# Substitutions in a minibinder against a DUF6378 protein

The target was a DUF6378 domain-containing protein from Pseudomonadota, of which this sequence may represent one domain.

Target: MIRLGKQLLEEAATTIDARGDHYGTPMDNFTRIARLWSVILDTEVTPMQVGLCLDAVKTARLCATPEHWDSLVDKAGYAAATAECLKPIGTDDSS

Starting minibinder (68 residues): SMSLAERLAKVIEELEDEAKGKSPDIKKMLKEVKEQADYIRKNPDDDDPQILALMELMADFLEAVEDD

Backbone model:
Amino acid sequence: MIRLGKQLLEEAATTIDARGDHYGTPMDNFTRIARLWSVILDTEVTPMQVGLCLDAVKTARLCATPEHWDSLVDKAGYAAATAECLKPIGTDDSS
Amino acid sequence: SMSLAERLAKVIEELEDEAKGKSPDIKKMLKEVKEQADYIRKNPDDDDPQILALMELMADFLEAVEDD
């Protein structure tokens, strides 16, 4: 039995693990991309917006090439990287 | 304020710094980015789709640099 959805998520996770280190690199990379995109567009771009825009690019690729597996893998990875741009909810603990 | 051509040149200079000491594959990706930027400078009247393509190429390049 082939579970393509689970296979996709495992492949995305393996790619994250192959970068090996869980050292906040996706957030740092999105920040670097955002700074350079801000220069091109002459407006502020945030790391969260980078993650969302890269996801949209992969969606557009799939509209043109629906079976492009690597785009599906990339979308899962961008969702994970975008989540790393979130601040923890409730870190300002009530006491 | 900086023109689009000036902003492109500034970004390309920074990407060239990022490619220093990197593999031939990284340097090939930089060449693709530079070709796209050059196309945009030569075709200023039809730049929105080309700017989006450039932004994707830049993101791909920076991701590859991080992995190299």

The target's site was largely helical, with a hydrophobic patch (Ile33, Leu36, Trp37, Val39, Ile40, Leu41, Leu54, Val57) bordered by Arg19, Arg32, Arg35 and Asp42. The binder approached it with helices 1 and 3. Structures and outcomes were computed, not measured, with each effect reflecting how a model rated the interface. Each mutant was made from and compared with the template, the best design up to that point.

## Around the hydrophobic patch

E56I produced a predicted gain and became the template. Both side chains lay against target Val57 from helix 3, but isoleucine probably suited this nonpolar neighbor better than a carboxylate did. Binder Glu63 also gained contact with target Tyr78.

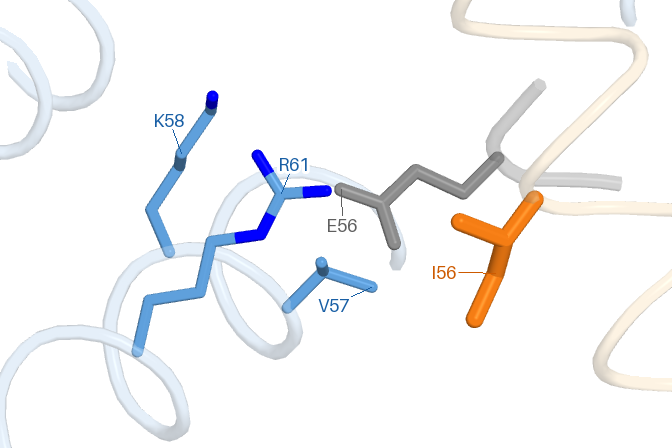
E56I near target Val57, Lys58 and Arg61, with the old side chain gray, the new one orange and target residues blue. The close-ups each come from a single predicted structure, whose polar contacts are dashed; the description keeps to bonds found in a majority of the models.

L4R/L8E/L62I left predicted affinity about the same and was not kept. In helix 1, position 4 still only grazed target Ile40, while Glu8 met it more fully than Leu8 had. In helix 3, Ile62 preserved leucine's hydrophobic character and its contacts with target Arg32 and Ile33, adding Leu36 as binder Met58 lost it.

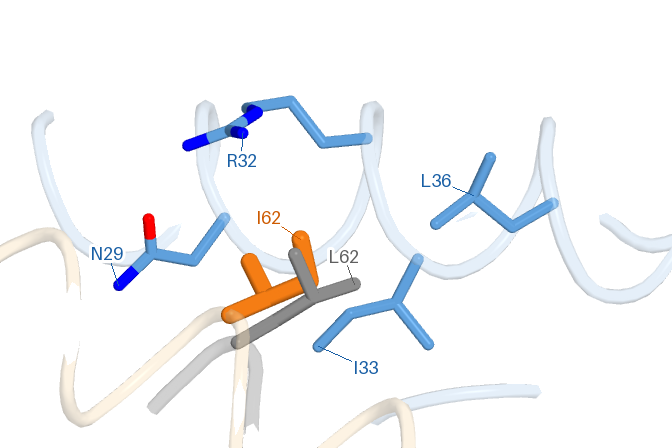
L62I near target Asn29, Arg32, Ile33 and Leu36.

## Helix 1 and the following loop

R7K/V11A/E14Q underperformed in silico. Binder Arg7 had hydrogen-bonded to the backbone of target Val39 and Ile40; lysine formed a salt bridge with target Asp42 instead. Ala11 gave up valine's packing against target Leu36, Val39 and Ile40, and neutral Gln14 lost the salt bridge to target Arg35. Any of these losses could have contributed.

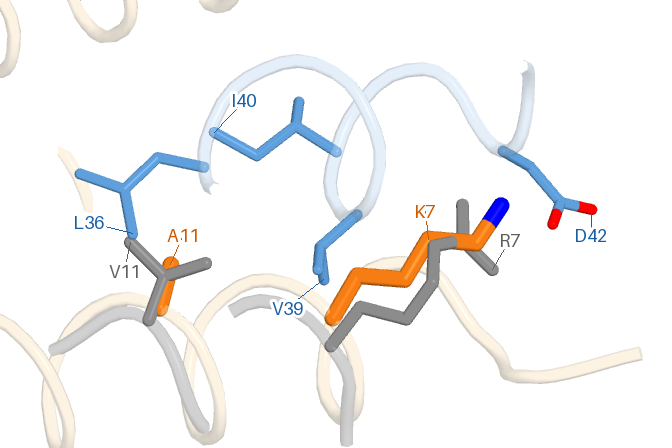
R7K and V11A near target Leu36, Val39, Ile40 and Asp42.

K22R had no appreciable predicted effect, and the template stood. Neither lysine nor arginine at this binder loop position made a persistent contact with the target.

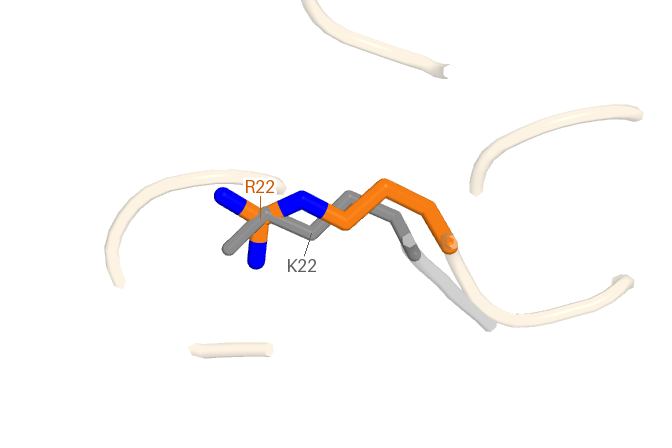
K22R, with no target residue close enough to be drawn.

## Contacts along helices 1 and 3

R7V/I51L/M58W caused a large predicted loss. The model could not place this mutant reliably, so its contacts were unknown. Valine could not supply the side-chain hydrogen bonds of Arg7, and tryptophan may have crowded the space Met58 occupied against target Leu36 and Ile40. Binder Ile51 had only brushed the target.

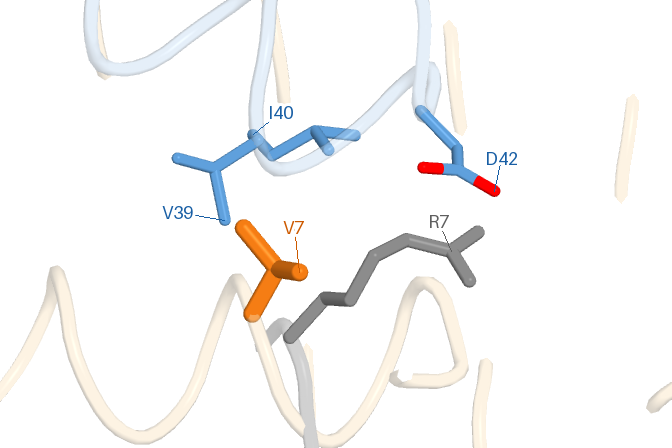
R7V, laid onto the template's pose, near target Val39, Ile40 and Asp42.

With L8K/E18Q/E63R, predicted affinity was far lower, and the binding mode was uncertain. In the template, Leu8 had grazed target Ile40, Glu18 had paired with target Arg32, and Glu63 had hydrogen-bonded to target Tyr78. All three substitutions made the binder more positive, which may have been unfavorable beside the target's arginines.

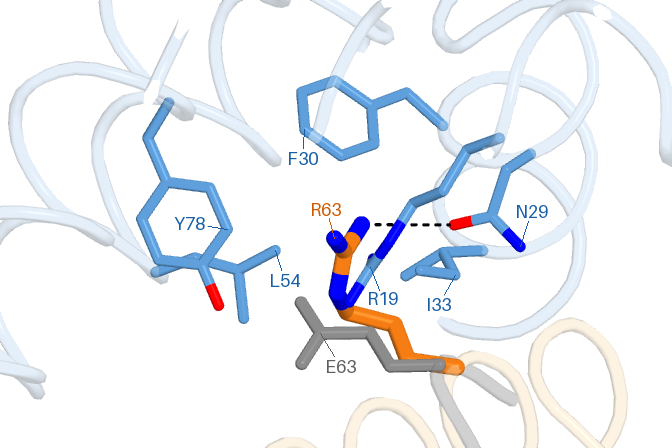
E63R with target Arg19, Asn29, Phe30, Ile33, Leu54 and Tyr78.

K22R/M58T/E66R outperformed the template in silico and replaced it. Arg22 remained out of steady contact. The smaller Thr58 exchanged methionine's contacts with target Leu36 and Ile40 for a hydrogen bond to target Trp37, while binder Ala59 gained Trp37 and Leu62 gained Leu36. Arg66 gave up glutamate's salt bridge to target Arg32 and lay along target Arg19, Tyr23 and Asn29, despite sharing the charge of Arg19. Since K22R alone had been neutral, the helix 3 substitutions were the likelier cause.

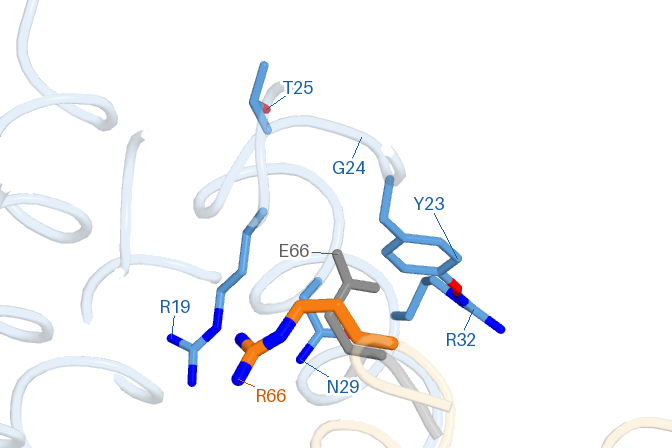
E66R near target Arg19, Tyr23, Gly24, Thr25, Asn29 and Arg32.

The predicted effect of L54F/A59R/D67Y was negative. Binder Phe54 kept leucine's contact with target Ile40. Arg59 retained target Ile33, traded Trp37 for target Leu54 and hydrogen-bonded to target Tyr78, which binder Glu63 no longer engaged. Tyr67 touched target Arg19 and Tyr23 but lacked aspartate's salt bridge to Arg19. The new contacts apparently did not compensate for those lost.

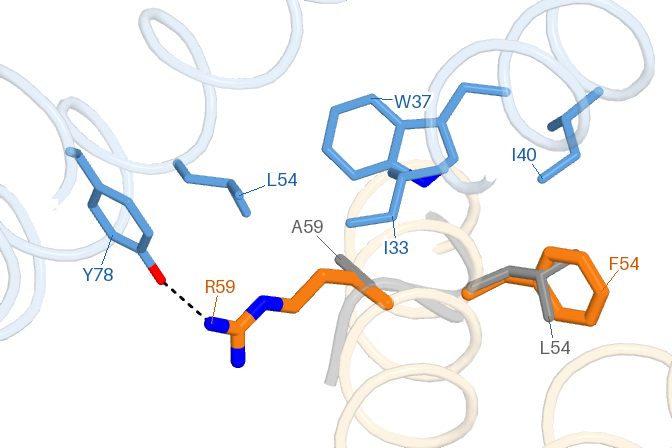
A59R and L54F near target Ile33, Trp37, Ile40, Leu54 and Tyr78.

R66A made little difference to predicted affinity and was not adopted. Alanine kept only target Tyr23, and binder Glu18 lost its salt bridge to target Arg32. Arginine's extra contacts were therefore dispensable, perhaps because repulsion from target Arg19 offset them.

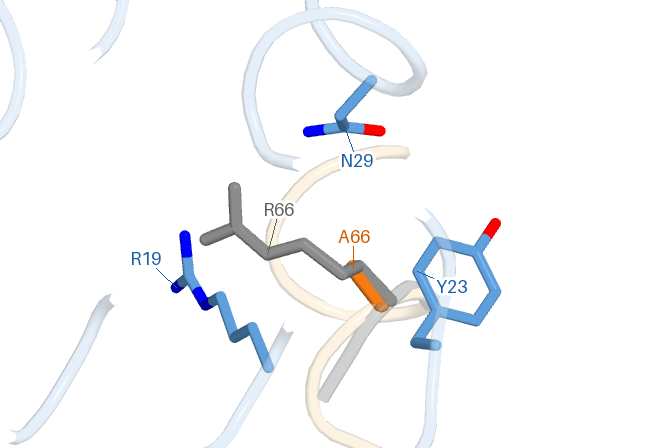
R66A near target Arg19, Tyr23 and Asn29.

Predicted affinity decreased sharply with R7I/M55R/L62R, which yielded no dependable docked structure. Beyond removing the hydrogen bonds of Arg7, it charged two positions facing the hydrophobic patch: Met55 had rested on target Trp37, Ile40 and Leu41, and Leu62 on target Arg32, Ile33 and Leu36. Burying arginines there would probably be costly.

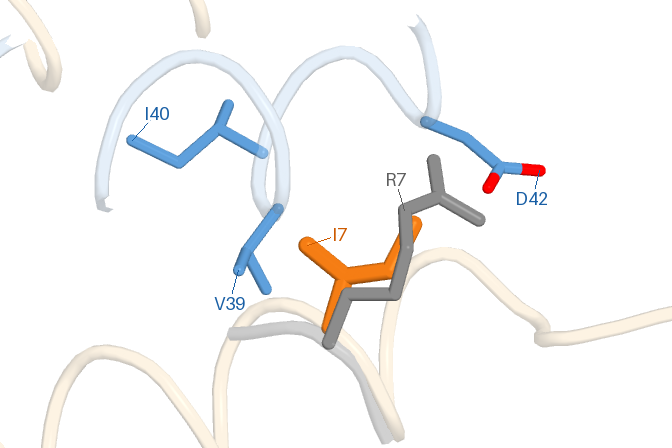
R7I, laid onto the template's pose, near target Val39, Ile40 and Asp42.

E14D/A59L/R66L also gave a large predicted loss. The shorter Asp14 no longer paired with target Arg35. Leu59 kept target Ile33 but met target Leu54 in place of Trp37, and Leu66, like Ala66, retained only target Tyr23. Binder Ile56 and Glu63 lost their packing against target Val57 and Tyr78, suggesting that added bulk at position 59 had displaced helix 3.

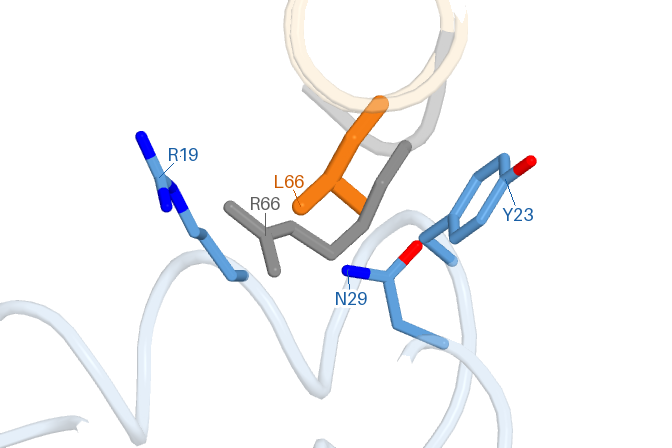
R66L near target Arg19, Tyr23 and Asn29.

R7L/L8V/L62F underperformed markedly in silico. Leu7 kept target Val39 but lost Asp42 and the backbone hydrogen bonds, and Val8 no longer reached target Ile40. Phe62 contacted the same target residues as leucine, so the visible losses lay mainly in helix 1, although the larger ring could not be excluded as a cause.

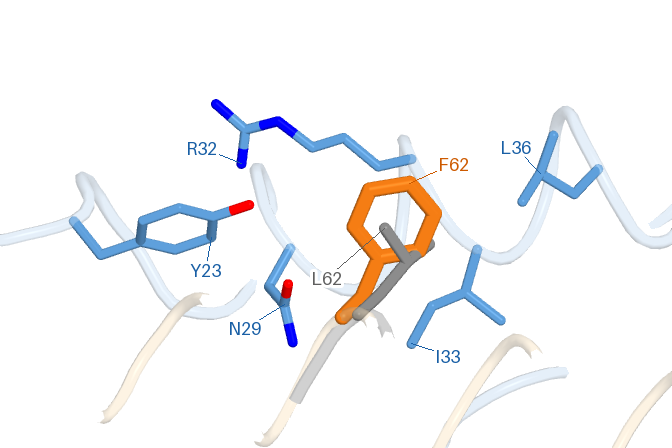
L62F near target Tyr23, Asn29, Arg32, Ile33 and Leu36.

## The ends of helix 1 and the face of helix 3

L4A was neutral in silico and was set aside. Alanine lost leucine's marginal contact with target Ile40, which evidently contributed little. Binder Arg7 exchanged its hydrogen bond to the Ile40 backbone for a salt bridge with target Asp42, while holding on to the Val39 backbone.

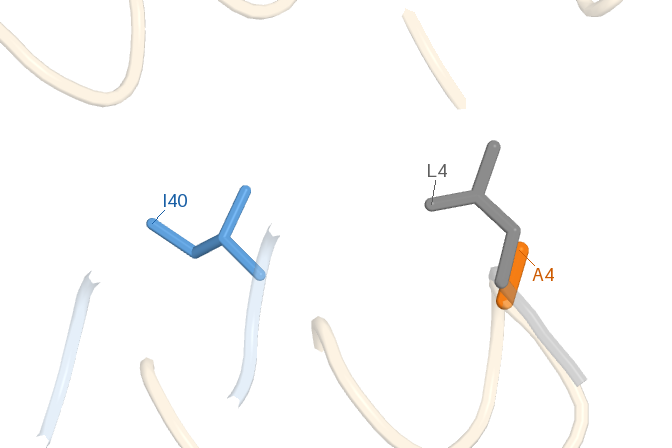
L4A near target Ile40.

For E18L, predicted affinity was essentially unchanged, as was the template. Leucine only brushed target Arg32, with which glutamate had formed a salt bridge. Binder Thr58 lost its hydrogen bond to target Trp37 and took over contact with Leu36 from binder Leu15 and Leu62. Neither polar interaction appeared essential.

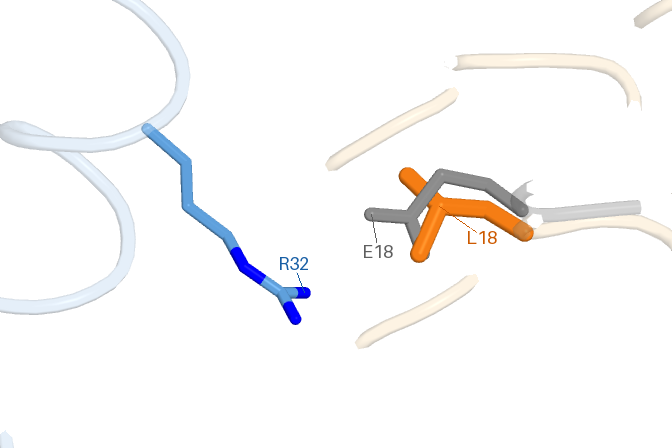
E18L near target Arg32.

M55W/L62Q/E63W had a strongly negative predicted effect, and its position on the target was unresolved. Tryptophan may have been too large where Met55 had fitted against target Trp37, Ile40 and Leu41. Gln62 made a hydrophobic contact position polar, and Trp63 removed the carboxylate that had bonded to target Tyr78. Their individual effects could not be separated.

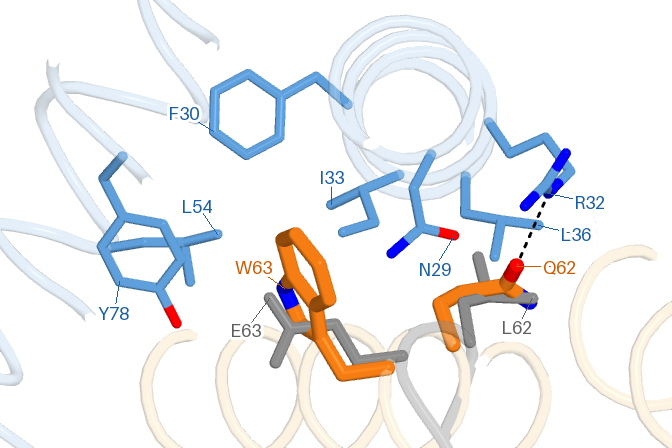
E63W and L62Q with target Asn29, Phe30, Arg32, Ile33, Leu36, Leu54 and Tyr78.

E18A brought neither a predicted gain nor a loss and was not retained. As with leucine, the salt bridge to target Arg32 disappeared, and binder Thr58 traded its hydrogen bond to target Trp37 for contact with Leu36. The salt bridge again seemed dispensable, possibly because water competes well with such pairs at an interface edge.

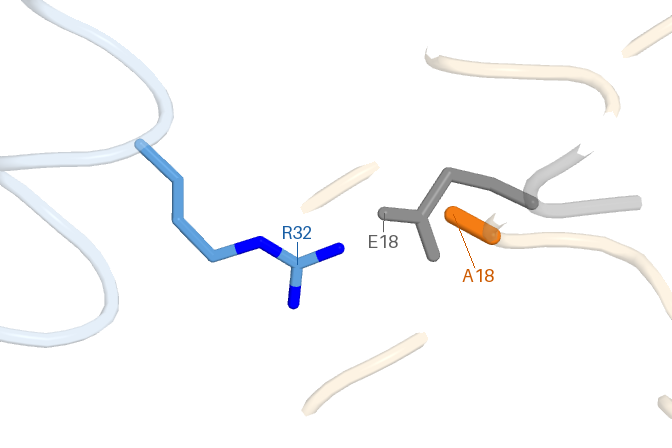
E18A near target Arg32.

## The final design and the target's preferences

The best design carried K22R/E56I/M58T/E66R. Its interface was modelled with confidence, and its predicted affinity was far higher than that of the starting binder.

Final design: SMSLAERLAKVIEELEDEAKGRSPDIKKMLKEVKEQADYIRKNPDDDDPQILALMILTADFLEAVRDD

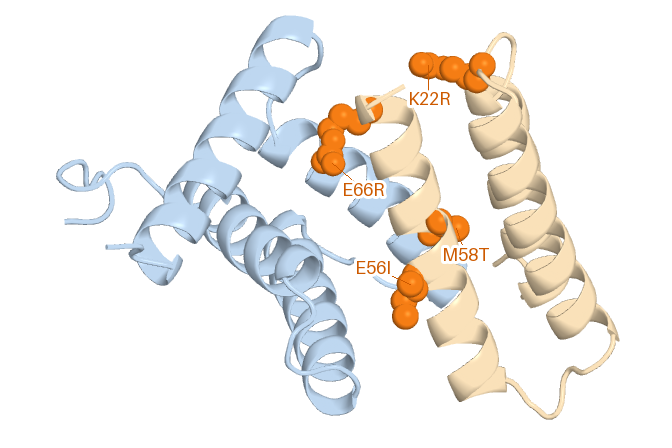
The final complex, with the target pale blue, the binder pale orange and side chains that differ from the start as orange spheres.

The predictions favored a nonpolar face on binder helix 3: Met55 against target Trp37, Ile40 and Leu41, leucine or isoleucine at 62 against target Ile33 and Leu36, and a small Ala59 between them. Isoleucine at 56, facing target Val57, was the only substitution shown to help on its own. Threonine at 58 accompanied a gain, although its hydrogen bond was not required.

The better-rated designs also kept binder Arg7 against the target backbone at Val39 and Ile40, Val11 on target Val39, Glu14 paired with target Arg35, Glu63 at target Tyr78 and Asp67 paired with target Arg19. Binder positions 4, 18, 22 and 66 were more permissive.

The predictions argued against replacing Arg7 or Glu14, enlarging Ala59, placing tryptophan or arginine at 55 or 63, or making position 62 polar. These substitutions were tested only in combinations, so each warning remained an inference.